# Mutating a helical minibinder against shikimate kinase

The binder in this run covered a mixed surface on shikimate kinase from Sporolactobacillaceae: a largely hydrophobic helical face, with a short helix and loop to one side and the edge of a β-sheet alongside. Charged residues lined its rim. Every structure and binding outcome described here came from prediction, and none was measured.

Target sequence: METIFLTGFMGAGKSTIARELGRRLSMTVFDTDELVEQFCQKSIPAIFAEEGEAAFRRHESSILRSVAKAGVIVSTGGGIVLDETNRRFMREHGIVIYLHVDPNMAIRRLKNDRSRPLLKNRETAHVFRLMASRLPFYLEADYIVDTTMKSVDTVVDEMIGFLVRHERFWA

Starting binder, 66 residues: MSKEYFEKGLEEIAKYADQLSEEDKKIFEKHKENLEELLEEYGYNSQPVRIKLKFMVDFLKPMISQ

This is the structural model for those sequences.
Amino acid sequence: METIFLTGFMGAGKSTIARELGRRLSMTVFDTDELVEQFCQKSIPAIFAEEGEAAFRRHESSILRSVAKAGVIVSTGGGIVLDETNRRFMREHGIVIYLHVDPNMAIRRLKNDRSRPLLKNRETAHVFRLMASRLPFYLEADYIVDTTMKSVDTVVDEMIGFLVRHERFWA
Amino acid sequence: MSKEYFEKGLEEIAKYADQLSEEDKKIFEKHKENLEELLEEYGYNSQPVRIKLKFMVDFLKPMISQ
Repeated sequence: METIFLTGFMGAGKSTIARELGRRLSMTVFDTDELVEQFCQKSIPAIFAEEGEAAFRRHESSILRSVAKAGVIVSTGGGIVLDETNRRFMREHGIVIYLHVDPNMAIRRLKNDRSRPLLKNRETAHVFRLMASRLPFYLEADYIVDTTMKSVDTVVDEMIGFLVRHERFWA
Repeated sequence: MSKEYFEKGLEEIAKYADQLSEEDKKIFEKHKENLEELLEEYGYNSQPVRIKLKFMVDFLKPMISQ
């Protein structure tokens, strides 16, 4: 079985969906954000503050390549698609599934996160600009699942339905 | 997505896009180009086109009102 790469914006539920998909398919799940934090022994915000975004993106790209193996699921960070070489790597080494979430729903979910309980208009505009920078790259995926207003089970059912029909995955 | 829904999205865009800041207009123009590419490849009744169009419409309000 090929590698499955999950892309998507923050608030799409990628990690939760990845774990359930992995459970159903009996596939190991890696999360690139978690692995970057483990490798660096610090949180992503600390990496950004102390080393800068460019350093984070280098760690992210390196981790992506180190874990991509046949028969695994890789839940990727929301910005991994910004680097064209990462997009090419994922396309060449597996199947890319974009987990779409409506930006307004993503904002609502971020408000319910204790780290960001309230968003102001500037923060809302920032989220839209962040997604604007990424959406064209997300849409390059092999398959798109709209997660808006869907349960984890429904999303995973749709993903498995796609994978069953996809000859490359089973080869 | 119906052709009617797609056309209403385009009308909304045409009505408000000129009110964006110059920086946000640049972002919006790149998305217009991408929408045209998606439309040519997949047609108006496709998920990529629906997602792009809805995003572009939803982009207008928070950027104009900030």

The binder's third helix made most of the starting interface. Its F55 sat among target P103, F128, M131, A132 and L135, while binder F59, P62 and M63 gathered around target F128. Toward the sheet, binder Q47 and P48 met target I144, and binder I51 rested on target H100. From the second helix, binder H31 hydrogen-bonded to the backbone of target A132. Binder D24, R50 and K54 formed salt bridges with target R129, D146 and D102, respectively.

Each round mutated the working design, meaning the best one so far, and was judged against it. All mutations were in the binder.

Round 1. With V57L and L60S, predicted binding was essentially unchanged. Neither third-helix position held a steady contact with the target, before or after. Elsewhere, binder K52 lost touch with target L139, and binder P62 and M63 with target F128, at no evident cost. The starting sequence remained the working design.

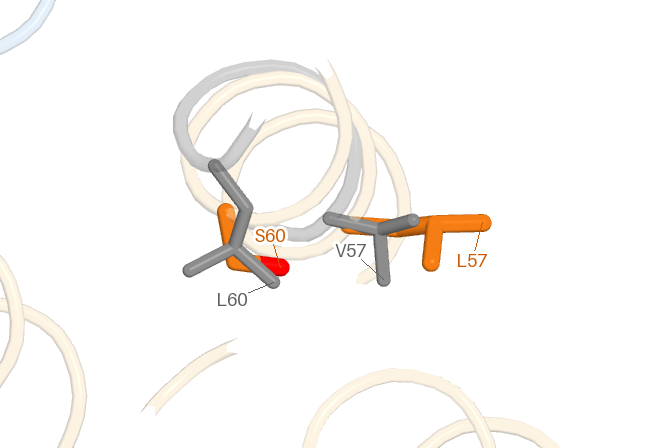
V57L and L60S, with no target residue near enough to draw; in the close-ups, old side chains are gray, new ones orange and target residues blue. These views use one predicted model apiece and draw its polar contacts as dashes; the discussion ignores those that don't recur across predictions.

Round 2. N45D, F59W and P62V together improved predicted binding. In the third helix, W59 kept the phenylalanine's contact with target F128 and also reached A132, while V62 extended the proline's contact with F128 to T124 and A125. The larger ring probably covered more of this nonpolar face, and valine restored a backbone amide that proline cannot offer a helix. Loop position 45 stayed clear of the target. Binder N34 gained a contact with target P136, while binder H31 and M63 lost theirs with L135 and F128, respectively. The credit could not be divided, and all three mutations entered the working design.

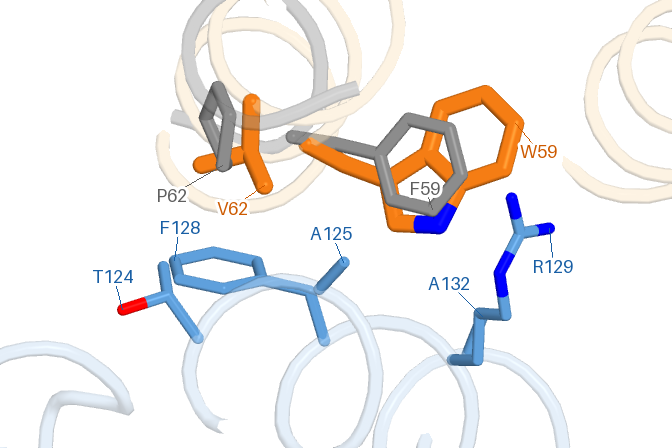
P62V and F59W beside target T124, A125, F128, R129 and A132.

Round 3. Predicted affinity fell sharply with D24V, I51R and V62I. No reliable complex emerged, so only the old contacts offered clues. Valine could not replace D24's salt bridge to target R129, and arginine put a long, charged chain where I51 had rested on target H100. Isoleucine added just a methylene at 62, against target T124, A125 and F128. The first two were the more drastic changes, but none was tested alone.

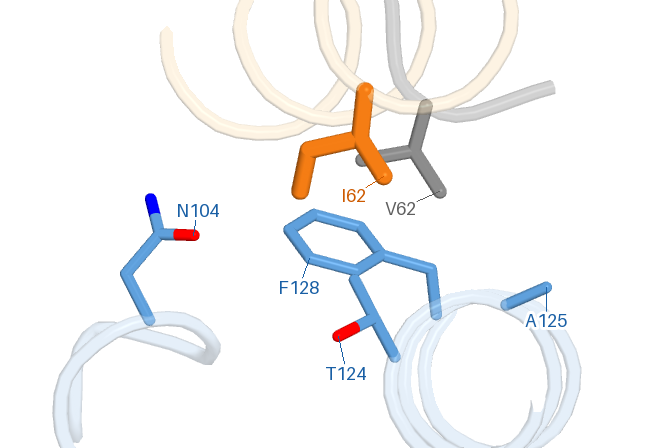
V62I, overlaid on the working design's pose, with target N104, T124, A125 and F128.

Round 4. The combination of I27L, F55W and D58S underperformed badly in silico, and its placement on the target was uncertain. F55 had been enclosed by target side chains, where a bulkier tryptophan may not have fitted. D58 had lain near the like charge of target D102, but in the working design it also hydrogen-bonded to N104 and leaned on F128, so serine could have sacrificed useful contacts while relieving repulsion. I27, in the second helix, had only grazed target A132.

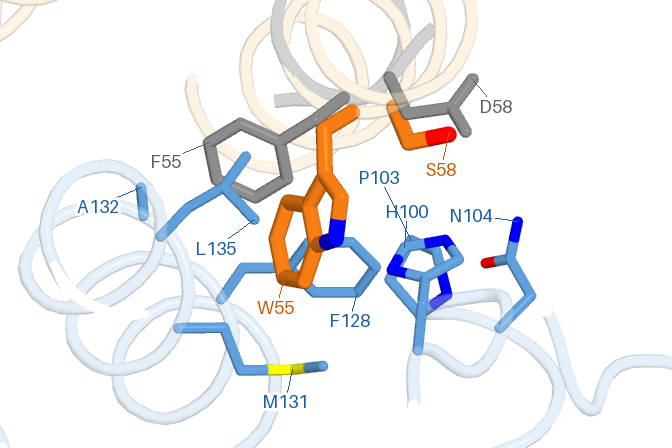
F55W and D58S among target H100, P103, N104, F128, M131, A132 and L135.

Round 5. D24L, L38P and W59Y were predicted to impair binding severely, leaving no trustworthy model of the complex. Leucine removed the charge that paired with target R129, and tyrosine offered a smaller ring where W59 had spanned F128 and A132. L38 had scarcely brushed target L139, but a proline there could have disrupted the second helix itself.

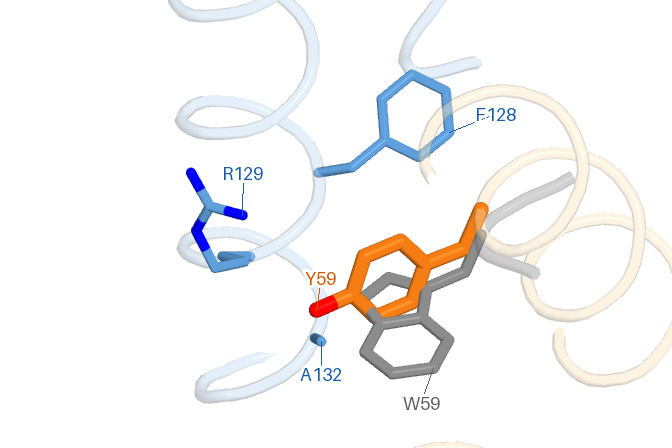
W59Y next to target F128, R129 and A132.

Round 6. Predicted binding was greatly reduced by L38I, K52P and V62H. The mutated sites' contacts explained little: I38 still skimmed target L139, P52 still lay against it, and H62 kept the valine's partners while adding a hydrogen bond to the backbone of A125. Binder N34 did lose target P136, and binder M63 lost R129. Plausibly, proline strained the main binding helix, or the polar histidine suited its site less well than valine.

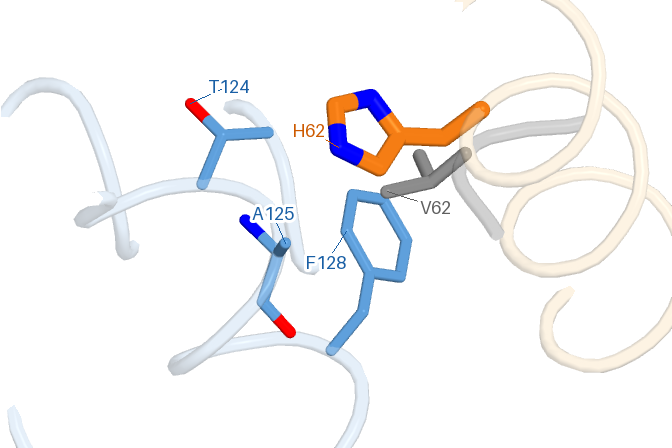
V62H against target T124, A125 and F128.

Round 7. Q47A, I51M and F55P gave a much lower predicted affinity. The variant could not be placed with confidence. All three lay on the binding face of the third helix: alanine removed the side chain that met target I144, methionine put a more flexible one against H100, and proline replaced the central aromatic ring. Losing that ring while also breaking the helix seemed the likeliest cause.

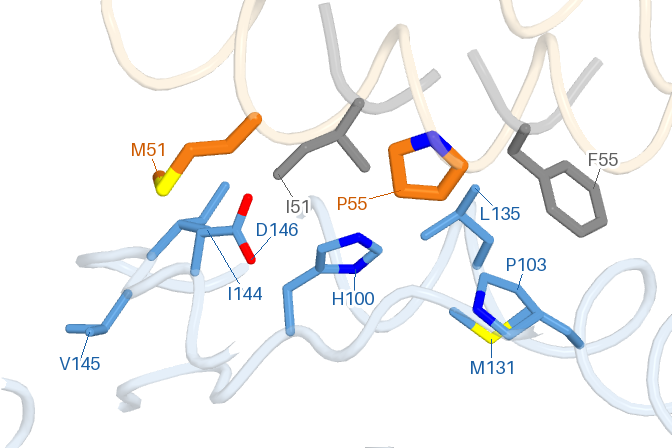
F55P and I51M, superposed on the working design's pose, near target H100, P103, M131, L135, I144 and D146.

Round 8. K54L with M63K caused a large decrease in predicted affinity. Again no dependable pose was found. Leucine could not maintain K54's salt bridge to target D102, and lysine brought a positive charge to where M63 had lain against target A125 and R129. The pair thus removed an attraction and probably introduced a repulsion.

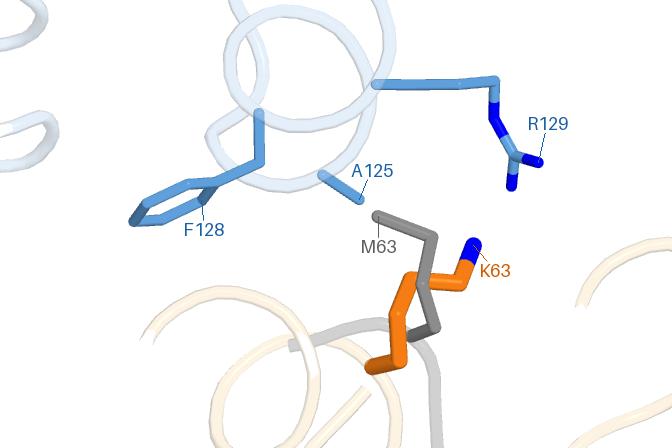
M63K alongside target A125, F128 and R129.

Round 9. For N34Y and Q47N, predicted affinity was lower. In the second helix, Y34 kept the contact with target P136, added a hydrogen bond to its backbone and reached L139. The shorter N47 preserved the hydrogen bond to the backbone of target I144 but no longer packed against that residue, and binder W59 slipped off target A132. The lost packing may have outweighed the tyrosine's gains, and the round 2 design stayed in place.

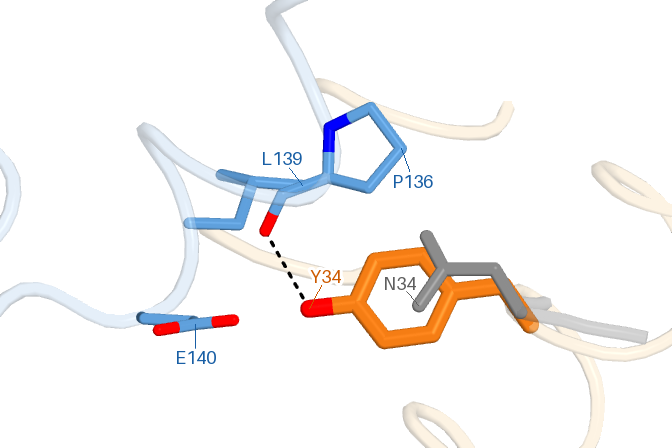
N34Y with target P136, L139 and E140.

Round 10. K8R and M63P were predicted to impair binding substantially. Position 8, in the first helix, had no lasting target contact as either residue, which pointed toward position 63. The methionine's contacts with target A125 and R129 were gone, and proline touched N121 instead. That suggested a distorted helix end or a shifted binder.

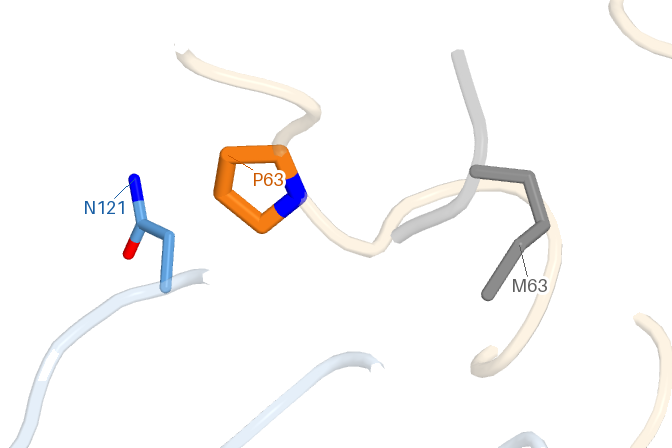
M63P near target N121, with the earlier binder overlaid on the new pose.

Round 11. The variant carrying Q47E, I51K and D58A underperformed by a wide margin in silico. It had no convincing pose to inspect. Charges had replaced neutral side chains against target I144 and H100, and partly burying them would likely be costly. Alanine also gave up D58's hydrogen bond to target N104. As in round 4, removing that aspartate from beside target D102 brought no visible benefit, though the accompanying mutations could have masked one.

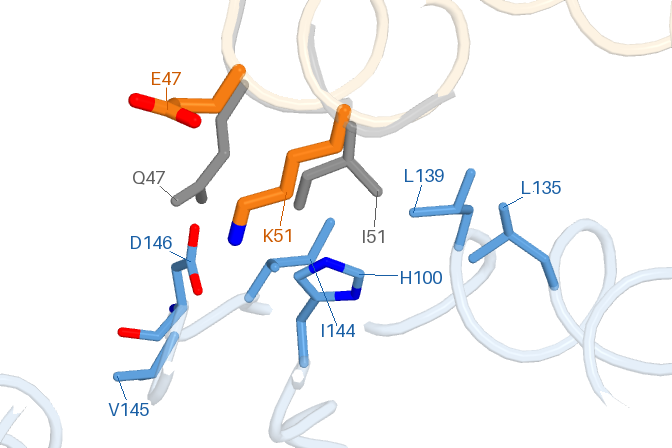
I51K and Q47E, placed on the working design's pose, with target H100, L135, L139, I144, V145 and D146.

Round 12. Predicted binding was strongly reduced with H31F, N34V and W59Y. F31 still touched target A132, but it lost the histidine's backbone hydrogen bond and its contact with P136. V34 met P136 much as asparagine had, while Y59 held F128 without reaching A132. The binder's grip around target A132 had therefore loosened from both helices, a plausible reason for the drop.

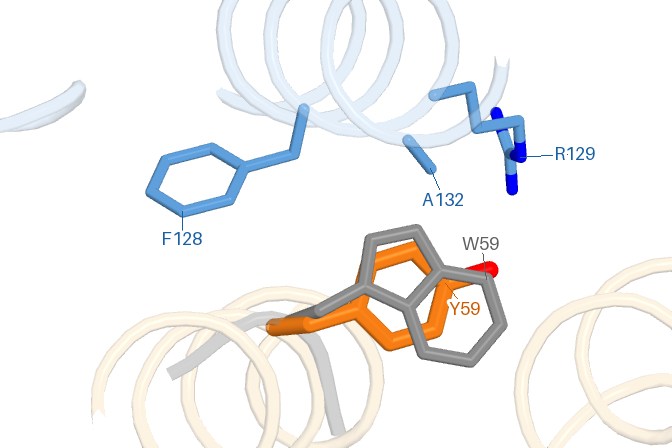
W59Y and the neighboring target residues F128, R129 and A132.

Round 13. N34I, I51H and Q66H lowered predicted affinity steeply. The binding mode was too uncertain to read. Previously N34 had touched target P136, I51 had touched H100, and the terminal Q66 had touched A125. Histidine put a polar ring in place of an aliphatic chain at 51. Like the other replacements tried there, it came with further mutations, so the case for isoleucine remained circumstantial.

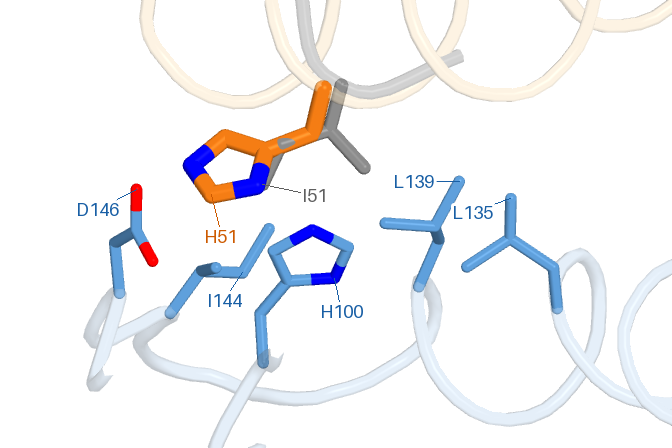
I51H amid target H100, L135, L139, I144 and D146.

Round 14. D24R, H31L and M63Q were predicted to impair binding heavily. R24 now carried the same charge as its former partner, target R129, and made no stable contact. L31 stayed against target A132 but, like F31, lost both the hydrogen bond and P136. Q63 no longer held A125 or R129, and binder W59 lost A132. Binder I51 gained target L135, apparently too little to compensate.

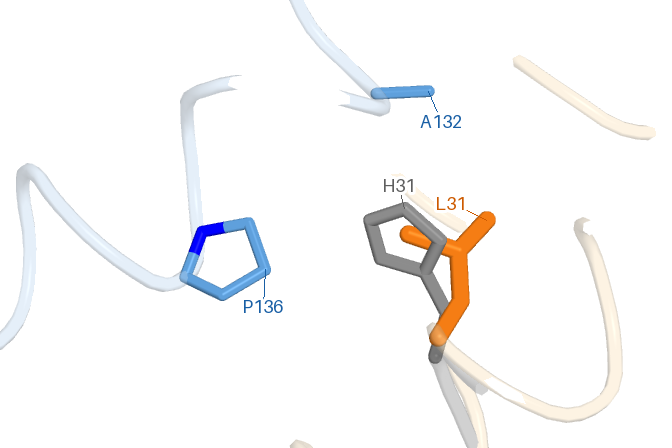
H31L beside target A132 and P136.

Round 15. After E12K and K52A, predicted binding was about the same. The charge reversal lay in the first helix, with no steady target contact either way. At 52, the lysine's packing against target L139 dwindled to the alanine's faint contacts with L135 and L139. The long side chain therefore seemed dispensable, suggesting that any harm from proline here in round 6 came through the backbone. Neither mutation was kept.

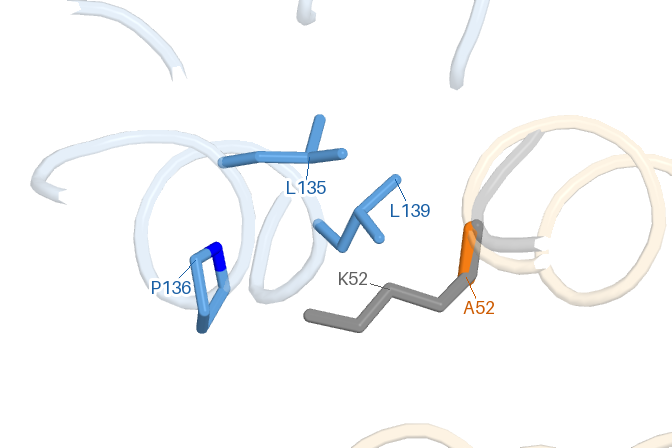
K52A near target L135, P136 and L139.

Round 16. K52Y, F55L and W59M left predicted affinity far lower. L55 retained target F128, A132 and L135 but no longer reached P103 or M131. M59 kept the tryptophan's partners, and Y52 traded target L139 for L135 and P136. Binder P48 and I51 picked up target L139 and L135, respectively, but binder H31 lost P136, and both H31 and Q47 lost their hydrogen bonds to the target backbone. The binder had probably resettled around a less well filled core.

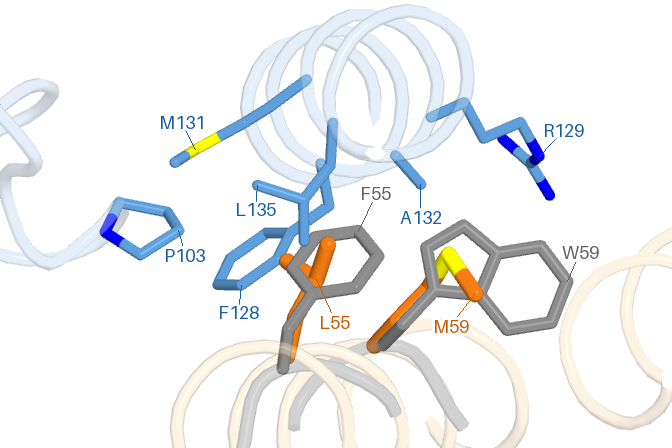
F55L and W59M facing target P103, F128, R129, M131, A132 and L135.

Round 17. Y44W and Q47L increased predicted affinity. Loop position 44 made no steady target contact as either residue. L47 gave up the hydrogen bond to the backbone of target I144 but kept the packing, and binder I51 gained a contact with target L135. Round 9 had made the opposite trade at 47 and fared worse, suggesting that nonpolar contact mattered more here than the hydrogen bond. An indirect contribution from W44 could not be excluded, and both mutations joined the working design.

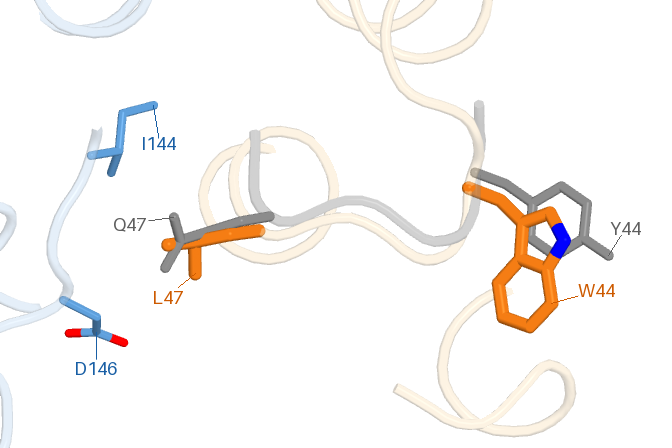
Q47L and Y44W, with target I144 and D146.

The round 17 design was the best overall, carrying Y44W, N45D, Q47L, F59W and P62V. Its predicted binding was greatly improved over the start, and its interface was modelled with confidence.

Final binder: MSKEYFEKGLEEIAKYADQLSEEDKKIFEKHKENLEELLEEYGWDSLPVRIKLKFMVDWLKVMISQ

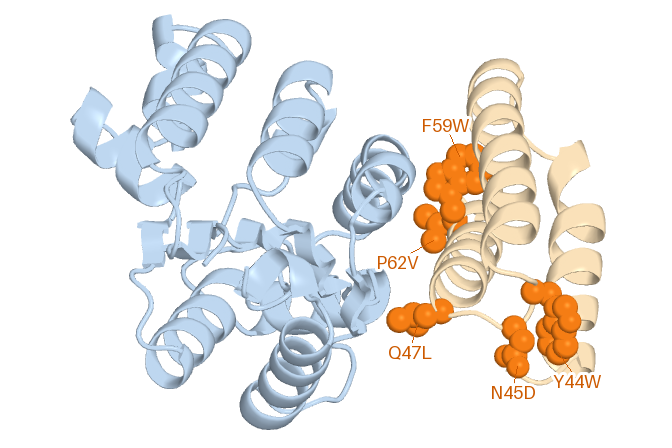
The final complex, with the target pale blue, the binder pale orange and the side chains that differ from the start as orange spheres.

Most mutations were tested in groups, so the preferences at individual positions are inferences. Overall, the predictions favored a continuous hydrophobic stripe along the binder's third helix. At its center was F55, filling the site formed by target P103, F128, M131, A132 and L135. On one side, a broad W59 spanned target F128 and A132, a compact V62 met T124, A125 and F128, and M63 lay against A125 and R129. On the other, aliphatic L47 and I51 covered target I144, H100 and L135.

Around that stripe, the predictions favored keeping binder H31's hydrogen bond to the backbone of target A132, the positive R50 and K54 opposite target D146 and D102, and D58's hydrogen bond to target N104. Variants replacing binder D24 all fared poorly, although its salt bridge was not among the final contacts. Binder positions 12, 52, 57 and 60 appeared more forgiving. The changes to avoid, on this computed evidence, were new prolines in the binding helices, charged or polar residues at 51 and 63, a larger or smaller side chain at 55, and anything smaller than tryptophan at 59.